User: The target is an endonuclease domain-containing protein from Caulobacteraceae.

Target sequence: MRKALTPPEGRLWAVLKRLRAEGFHFRRQAPFRGYFLDFVCHSRRLVIEVDGRMHEHRLEHDRIRDEVLAREGYRTIRIPNEAIRDNFEGVMVQIRTALGFDPTRLGCADPPSP

Starting binder: QYFLDEDDYYDAEDFAEDVYYALKFGDSDVVKYRRKYFPEKKAKKVLKKFYYENKHKFKTEEELLEKAIEFAQ

The two are predicted to dock like this:
Amino acid sequence: MRKALTPPEGRLWAVLKRLRAEGFHFRRQAPFRGYFLDFVCHSRRLVIEVDGRMHEHRLEHDRIRDEVLAREGYRTIRIPNEAIRDNFEGVMVQIRTALGFDPTRLGCADPPSP
Amino acid sequence: QYFLDEDDYYDAEDFAEDVYYALKFGDSDVVKYRRKYFPEKKAKKVLKKFYYENKHKFKTEEELLEKAIEFAQ
Repeated sequence: MRKALTPPEGRLWAVLKRLRAEGFHFRRQAPFRGYFLDFVCHSRRLVIEVDGRMHEHRLEHDRIRDEVLAREGYRTIRIPNEAIRDNFEGVMVQIRTALGFDPTRLGCADPPSP
Repeated sequence: QYFLDEDDYYDAEDFAEDVYYALKFGDSDVVKYRRKYFPEKKAKKVLKKFYYENKHKFKTEEELLEKAIEFAQ
């Protein structure tokens, strides 16, 4: 089941799996309706795609996948390979910010903290 | 070249998570019915038991995953 990771994906995965100790269980190459997601935290409905193919034409499967994910409340962030190489700290800030949103409680529906 | 270390193990919780969500968002009527009557915690407990009882019977994690999805349908 485990597929080879590119160096940027491997660097990211090494950190994401440590977030399990904080309660964020990330899966890699996770099956989803016949697709495989690069990384996903299901409890936060957060998908992370490492975008090594920014200029590649989207396939019909990619369109269907994006639609299904959005309908189920998943948020996808796409992280360029160069960001992982050149600004990894910024990448992790982006991810942790995204993990702070709980999609089972609408982001704006959460009562304001005092 | 593909490179793994010991920290990258696929464990029962990983398996249960993958199978549960593959089934939860499936489009068959059987999957939708099971989602209604099989809460996440109970489902994952059953899937972890399936993992421990069956992981040695298959050569790859993919084969085990496919069998679990078939079993759960």

Expert: All the structures and effects discussed here come from a structural model, so they are plausible predictions that no measurement has verified.

User: Trial 1 mutates the binder with Y9→D, A22→E, D27→N and R35→D. A22 rests against target P31, D27 grazes target R33, and the other two make no lasting contact. What happens?

Expert: The modelled interaction gets stronger, and this becomes the best design so far. In a shifted pose, D9 forms a salt bridge with target K17, and N27 hydrogen-bonds to target R45. E22 lies against target F32, hydrogen-bonds to the backbone of F32 and R33, and pairs with the R33 charge. Binder Y21 and K24 also gain backbone bonds to R33, though binder D11 and D14 each lose a salt bridge. D35 stays clear of the target. Acids meeting a basic surface probably help, but no mutation can take the credit alone.

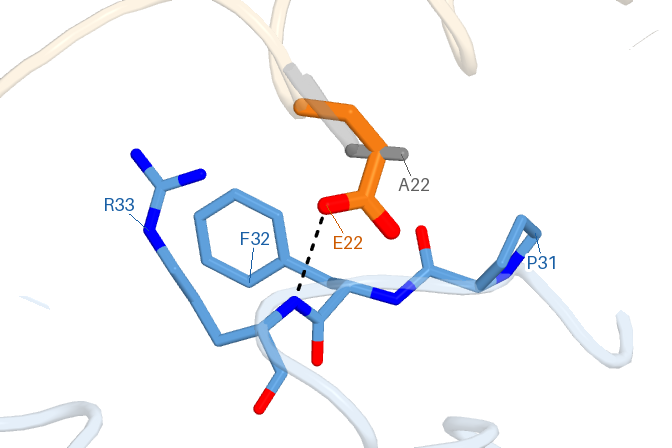
Binder A22→E beside target P31, F32 and R33, with the old side chain gray, the new one orange and the target's residues blue. Dashes in these pictures mark polar contacts in a single prediction; only those that persist from model to model count as bonds in the text.

User: Trial 2 tries Q1→T, D7→N and Y10→N. Of these, only Y10 has steady contacts, with target R2 and R27. How does it fare?

Expert: The predicted interaction weakens, so these are dropped. None of the new residues holds on to the target, and as the pose moves, binder K24 and N27 lose their hydrogen bonds. An aromatic ring offers arginines a broad face to lie against, which asparagine may be too small to replace.

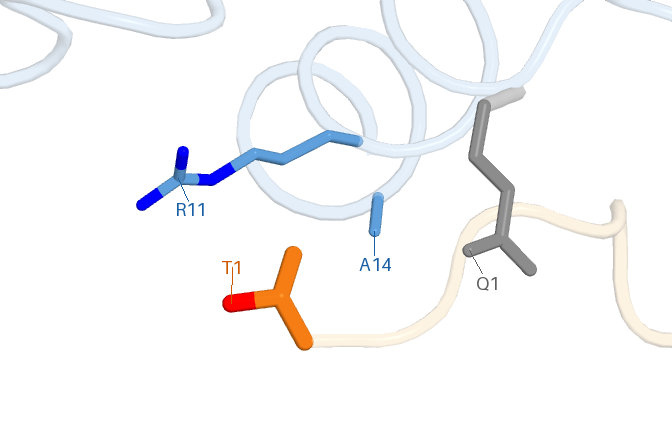
Q1→T with target R11 and A14, the old binder overlaid on the new pose.

User: Trial 3 has F3→W, Y10→W and Y21→N. F3 brushes target L5, and Y10 lies on target R2 and R27. Y21 contacts target F32 and H42 and bonds through the backbone to R33.

Expert: The modelled interaction becomes much weaker, and the binder cannot be placed reliably. Changing both interface tyrosines may disturb the fit, but there are no trustworthy contacts to check.

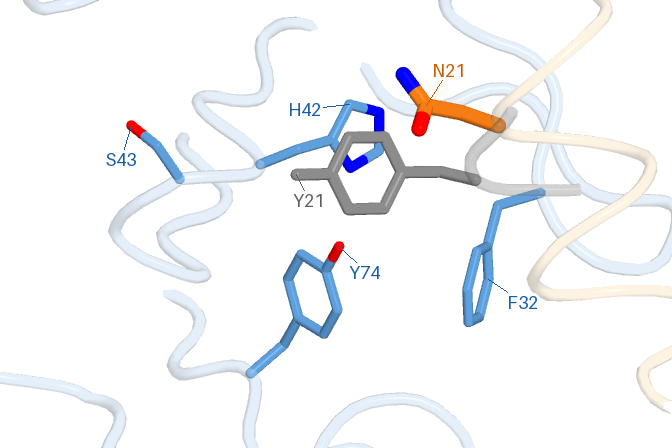
Y21→N with target F32, H42, S43 and Y74.

User: What about Y10→D, D14→M and E61→Q in trial 4? Besides Y10's arginine contacts, D14 pairs with target R20 and touches H25 and R27, while E61 pairs with target R2.

Expert: Predicted binding is far weaker, with no dependable pose. Methionine and glutamine are uncharged and cannot form those salt bridges, which may matter alongside the loss of the ring.

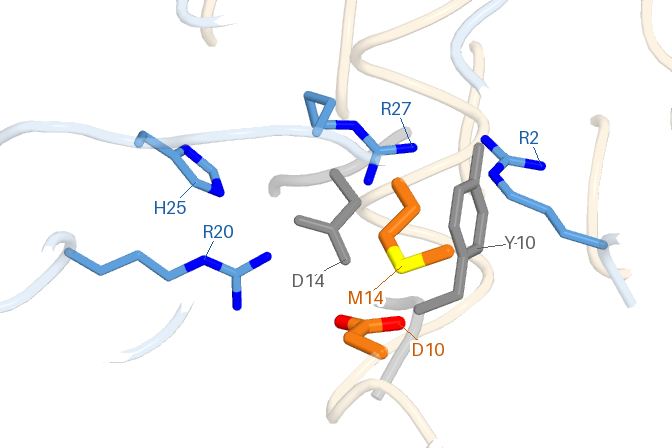
D14→M and Y10→D with target R2, R20, H25 and R27.

User: Trial 5 brings D18→E, K24→I and E62→I. D18 pairs with target R27 and rests on P31. K24 makes a backbone bond to target R33, near the like-charged R45, and E62 skims target F36.

Expert: This too greatly weakens the modelled interaction, leaving the binder's position uncertain. Glutamate keeps the charge but may reach too far, or the branched isoleucine may suit the loop at 24 poorly.

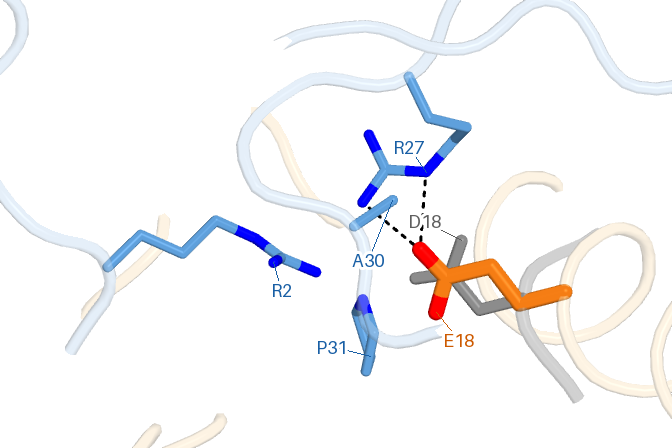
D18→E with target R2, R27, A30 and P31.

User: In trial 6 the mutations are Q1→G, K42→E and V46→I, all at binder positions without steady target contact. Is there any effect?

Expert: The interaction is predicted to get stronger, making this the best design so far. The new residues also stay off the target, so contacts do not explain it. A more negative binder might suit the basic surface, or helix 3 might sit better.

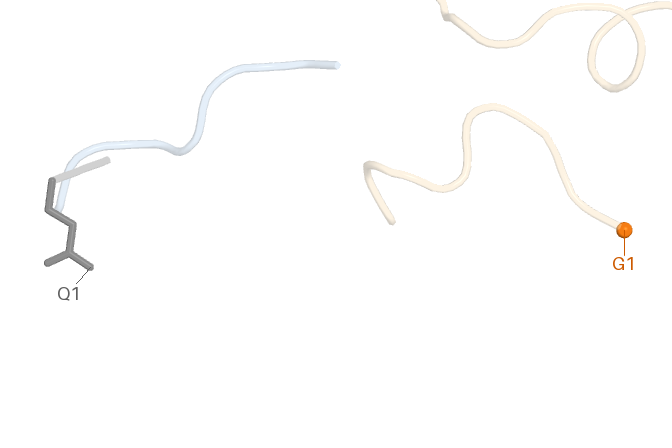
Q1→G, with the old binder overlaid on the new pose and no target residue near enough to draw.

User: Trial 7 combines D9→Y, E22→A and H56→D. D9 pairs with target K17, E22 grips target F32 and R33, and H56 has no regular partner.

Expert: The modelled interaction ends up much weaker. Y9 and D56 find no partner, A22 merely leans on target P31, and the shifted binder loses the bonds from Y21 and K24 to target R33. Giving up both salt bridges together is a plausible cause.

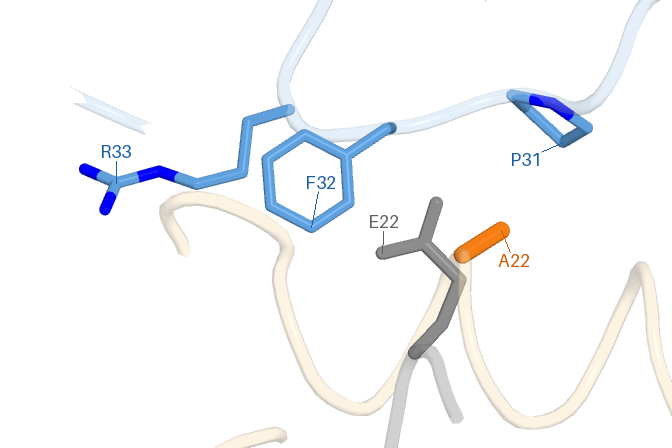
E22→A with target P31, F32 and R33.

User: And trial 8, with E13→L, K24→N and E40→S? E13 lies against target H25, K24 has its backbone bond to target R33, and E40 makes no lasting contact.

Expert: Predicted binding weakens sharply, and no clear pose emerges. As in trial 5, removing the lysine beside target R45 brings no visible benefit. Losing acidic residues may also hurt, but the cause is unresolved.

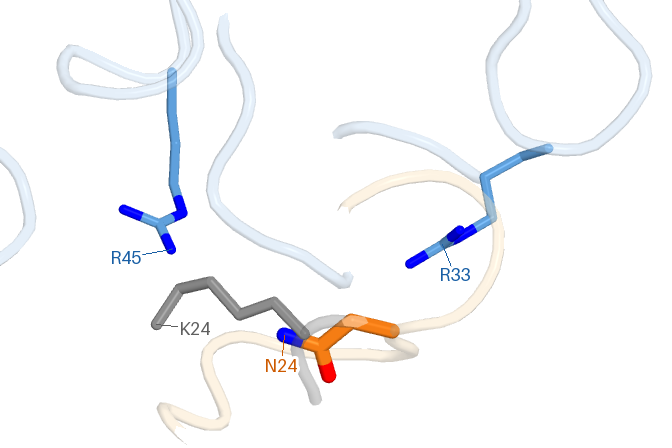
K24→N with target R33 and R45.

User: Trial 9 makes G1→Q, E22→A, N27→D and E61→K. G1 is free of the target, whose F32 and R33 meet E22, while its R45 bonds to N27 and its R2 pairs with E61.

Expert: The modelled interaction is essentially unchanged, and the trial 6 design stays. The pose shifts: A22 touches target P31 and keeps a backbone bond to R33, and D27 forms a salt bridge with target R45. K61 bonds to the backbone of target R28 despite their like charges, and Q1 remains free. New contacts, including binder E66 on target F36, may offset the losses. So E22 is not indispensable in every setting.

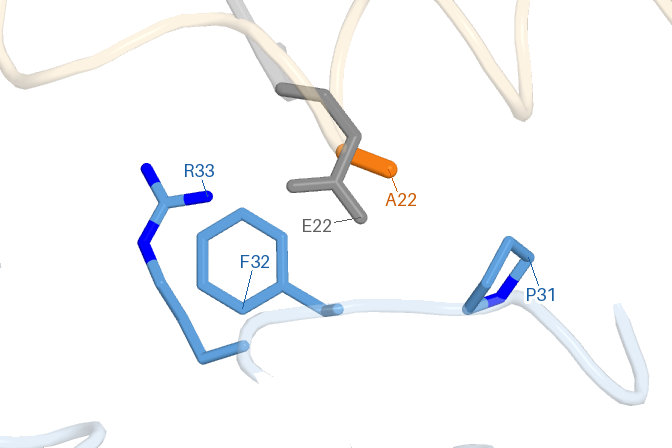
E22→A alongside target P31, F32 and R33.

User: For trial 10, take Y21→M, E22→L and L65→F. Y21 touches target H42 and bonds to R33, E22 holds target F32 and R33, and L65 only grazes target P31.

Expert: A large weakening of the interaction is predicted. M21 keeps the tyrosine's contacts and adds target F32, while L22 and F65 settle on target P31. The pose moves, and binder K24 loses its backbone bond. The added hydrophobic packing apparently fails to replace the polar bonds of E22.

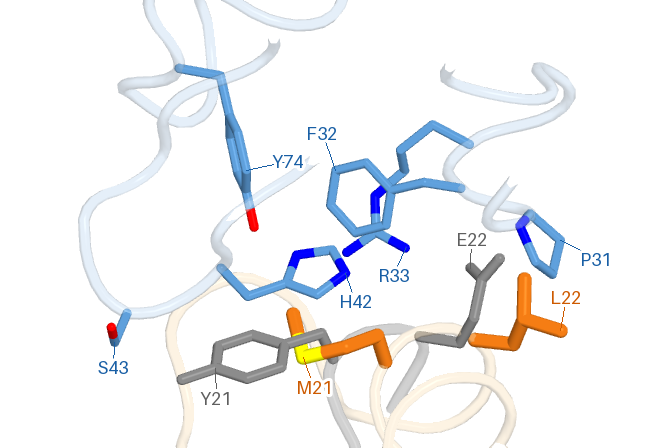
Y21→M and E22→L with target P31, F32, R33, H42, S43 and Y74.

User: Trial 11 uses E6→K, Y21→M and G26→D. E6 has no steady partner, Y21 meets target H42 and R33, and G26 makes a backbone bond to target R45.

Expert: The modelled interaction again gets much weaker. K6 touches nothing steadily and M21 sits as in trial 10. D26 gives up the R45 bond and presses against target E72, while binder E17 and E22 lose packing. Repulsion between D26 and E72 is a reasonable suspect, although methionine at 21 is common to both trials.

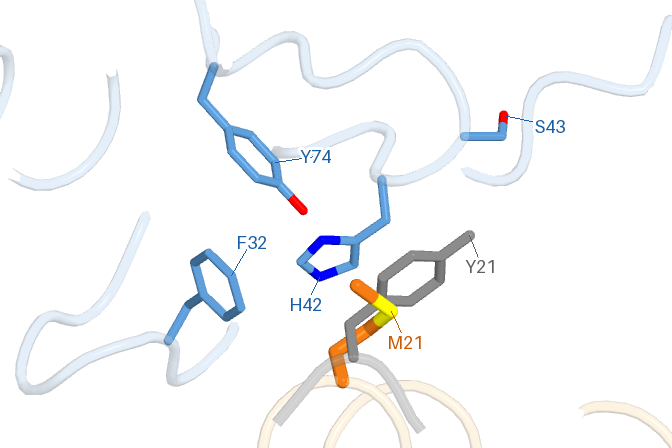
Y21→M with target F32, H42, S43 and Y74.

User: What comes of Y10→W, E22→D and E62→R in trial 12? Y10 rests on target R27, E22 engages target F32 and R33, and E62 brushes target F36.

Expert: Predicted binding is much weaker, and the model settles on no convincing pose. Aspartate may be too short to do the glutamate's job, though the larger ring or added positive charge could also contribute.

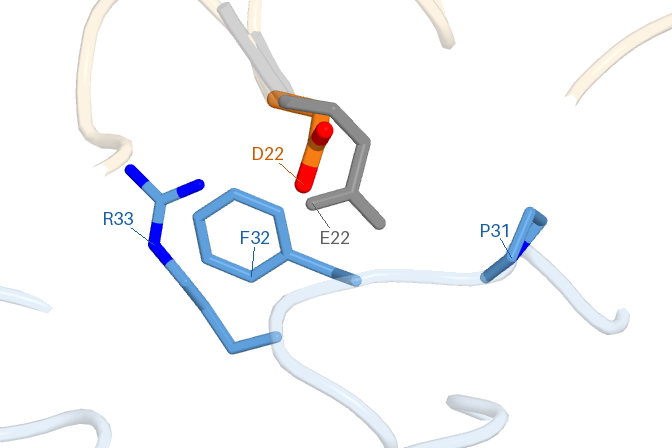
E22→D with target P31, F32 and R33, the variant overlaid on the earlier design's pose.

User: Trial 13 involves E17→N, Y21→L and N27→L. E17 lies across target H25 and R27, Y21 meets target H42 and R33, and N27 hydrogen-bonds to target R45.

Expert: The result is a far weaker modelled interaction, with the placement in doubt. A leucine side chain cannot hydrogen-bond to R45, and the other mutations remove a charge and a ring, so any could be responsible.

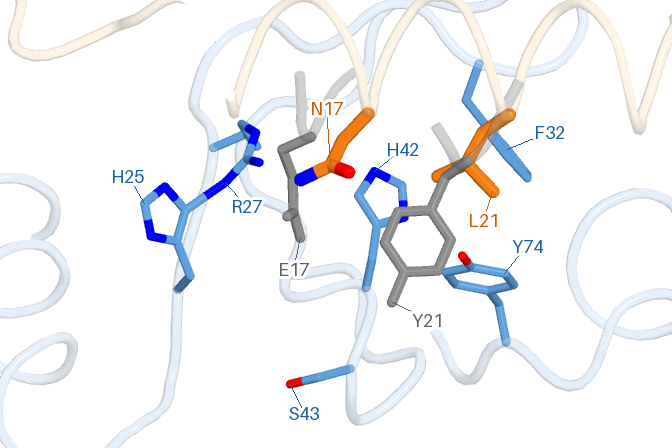
Y21→L and E17→N with target H25, R27, F32, H42, S43 and Y74.

User: Trial 14 introduces D8→E, L47→I and E53→Q. None of these binder residues touches the target consistently. What is predicted?

Expert: The modelled interaction strengthens, and this is now the best design so far. The replacements make no steady contacts either, so the reason is unclear. Glutamate generally favors a helix more than aspartate does, which might steady helix 1.

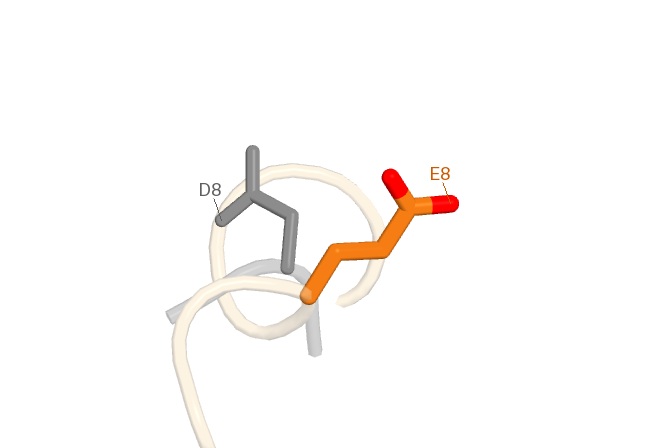
D8→E, with no target residue close enough to show.

User: Trial 15 has Y10→W, Y21→W, K24→R and E62→F. In order, the old residues contact the target at R2 and R27, at H42 and R33, at R33, and at F36.

Expert: Modelled binding gets substantially weaker. W10 loses contact, and W21 spreads over target H42, S43 and R45 without the R33 bond. R24 and F62 keep their predecessors' contacts, but binder N27 lets go of target R45. The bulkier rings seem to fit less well, even though binder D14 and D18 gain salt bridges.

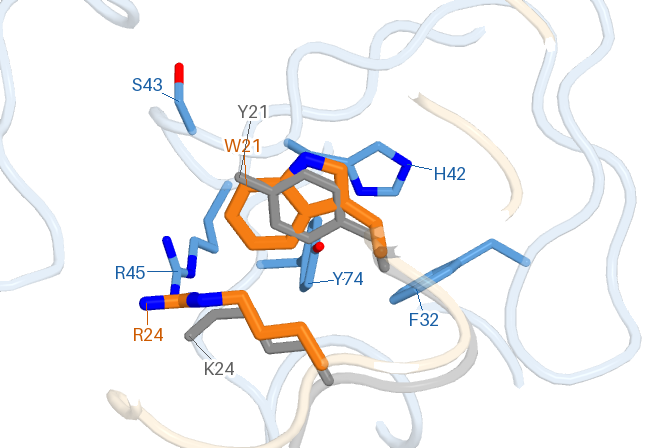
Y21→W and K24→R with target F32, H42, S43, R45 and Y74.

User: How about trial 16, with L4→V, E22→K and E62→A? L4 has no lasting contact, E22 grips target F32 and R33, and E62 now packs against target F36.

Expert: The predicted interaction weakens greatly. K22 hardly reaches target R33, and neither V4 nor A62 holds a contact. Reversing the charge beside an arginine is the likeliest cost, perhaps compounded by losing the F36 packing.

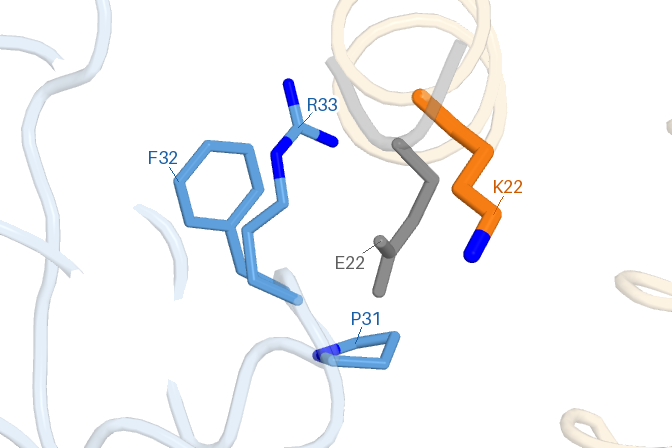
E22→K with target P31, F32 and R33.

User: Trial 17 tries F3→Y, Y21→F, E22→D and E62→D. On the target, F3 touches A4 and L5, Y21 meets H42 and R33, E22 holds F32 and R33, and E62 rests on F36.

Expert: Conservative as these look, the modelled interaction is much weaker. Y3 loses contact, F21 keeps only target H42, and D62 moves to target M1. D22 touches target P31 and bonds to the R33 backbone, but forms no salt bridge. Binder K24 and N27 lose their bonds too. Reach therefore seems to matter as well as charge.

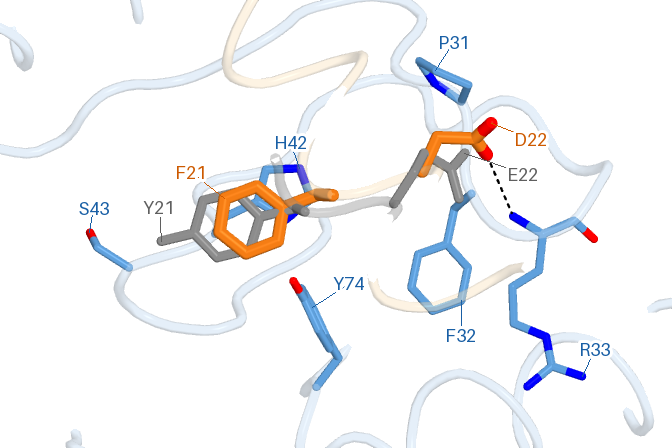
Y21→F and E22→D with target P31, F32, R33, H42, S43 and Y74.

User: Trial 18 makes E13→M, E22→L and E62→S. E13 skims target H25, E22 engages target F32 and R33, and E62 lies on target F36.

Expert: Predicted binding comes out far weaker. M13 packs against target H25, L22 against target P31, and S62 loses contact. In the shifted pose binder F25 gains contacts, but binder Y21, K24 and N27 lose their hydrogen bonds. As in trial 10, extra packing does not seem to compensate.

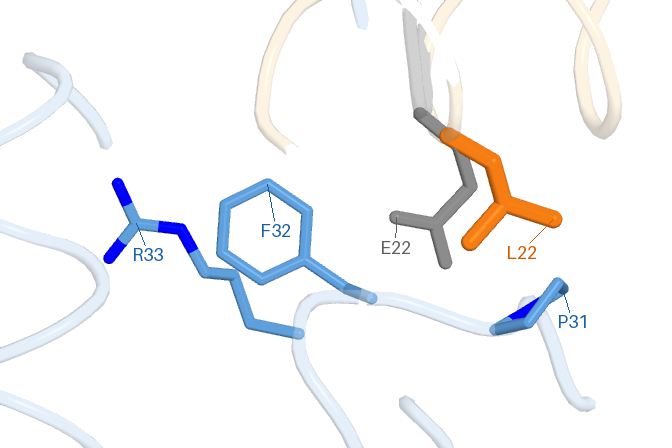
E22→L with target P31, F32 and R33.

User: Which design is best overall?

Expert: The trial 14 design, which carries the mutations of trials 1, 6 and 14. Its modelled interaction is much stronger than the starting binder's, and its interface is predicted with confidence.

Final binder: GYFLDEDEDYDAEDFAEDVYYELKFGNSDVVKYRDKYFPEKEAKKIIKKFYYQNKHKFKTEEELLEKAIEFAQ

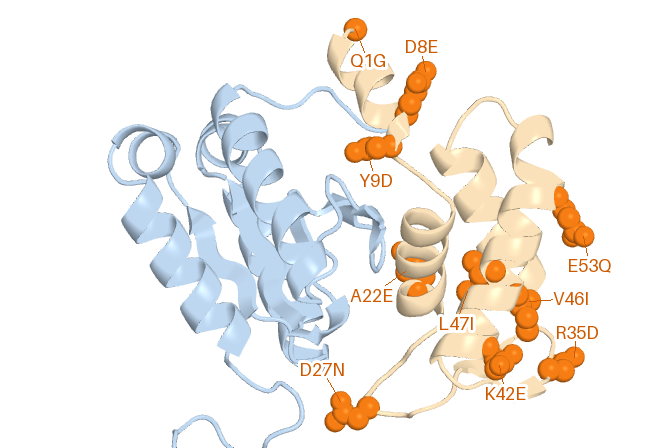
The whole final complex, with the target pale blue, the binder pale orange and side chains that differ from the start as orange spheres.

User: What does this target want from a binder?

Expert: The predictions favor acids facing its basic residues: binder D9 at target K17, D14 at R20, D18 at R27, E22 at R33 and E61 at R2. Glutamate's length and charge suit position 22, where it also reaches the backbone of target F32 and R33. Alanine there is tolerated only in one rearranged combination, which also changes position 61.

They also favor binder Y10 against target R2 and R27, and binder Y21 against target H42. The following loop appears to need its backbone bonds, from binder K24 to target R33 and binder G26 to target R45, plus a hydrogen-bond acceptor such as asparagine at binder position 27. At the edges, binder F3, E17, E62 and L65 pack against target L5, H25, F36 and P31, respectively.

The predictions argue against lysine, leucine or aspartate at binder position 22, replacing either interface tyrosine even with another aromatic, and putting an acid beside target E72. Because the mutations come in groups, each preference is an inference, and changes away from the interface are worth exploring too.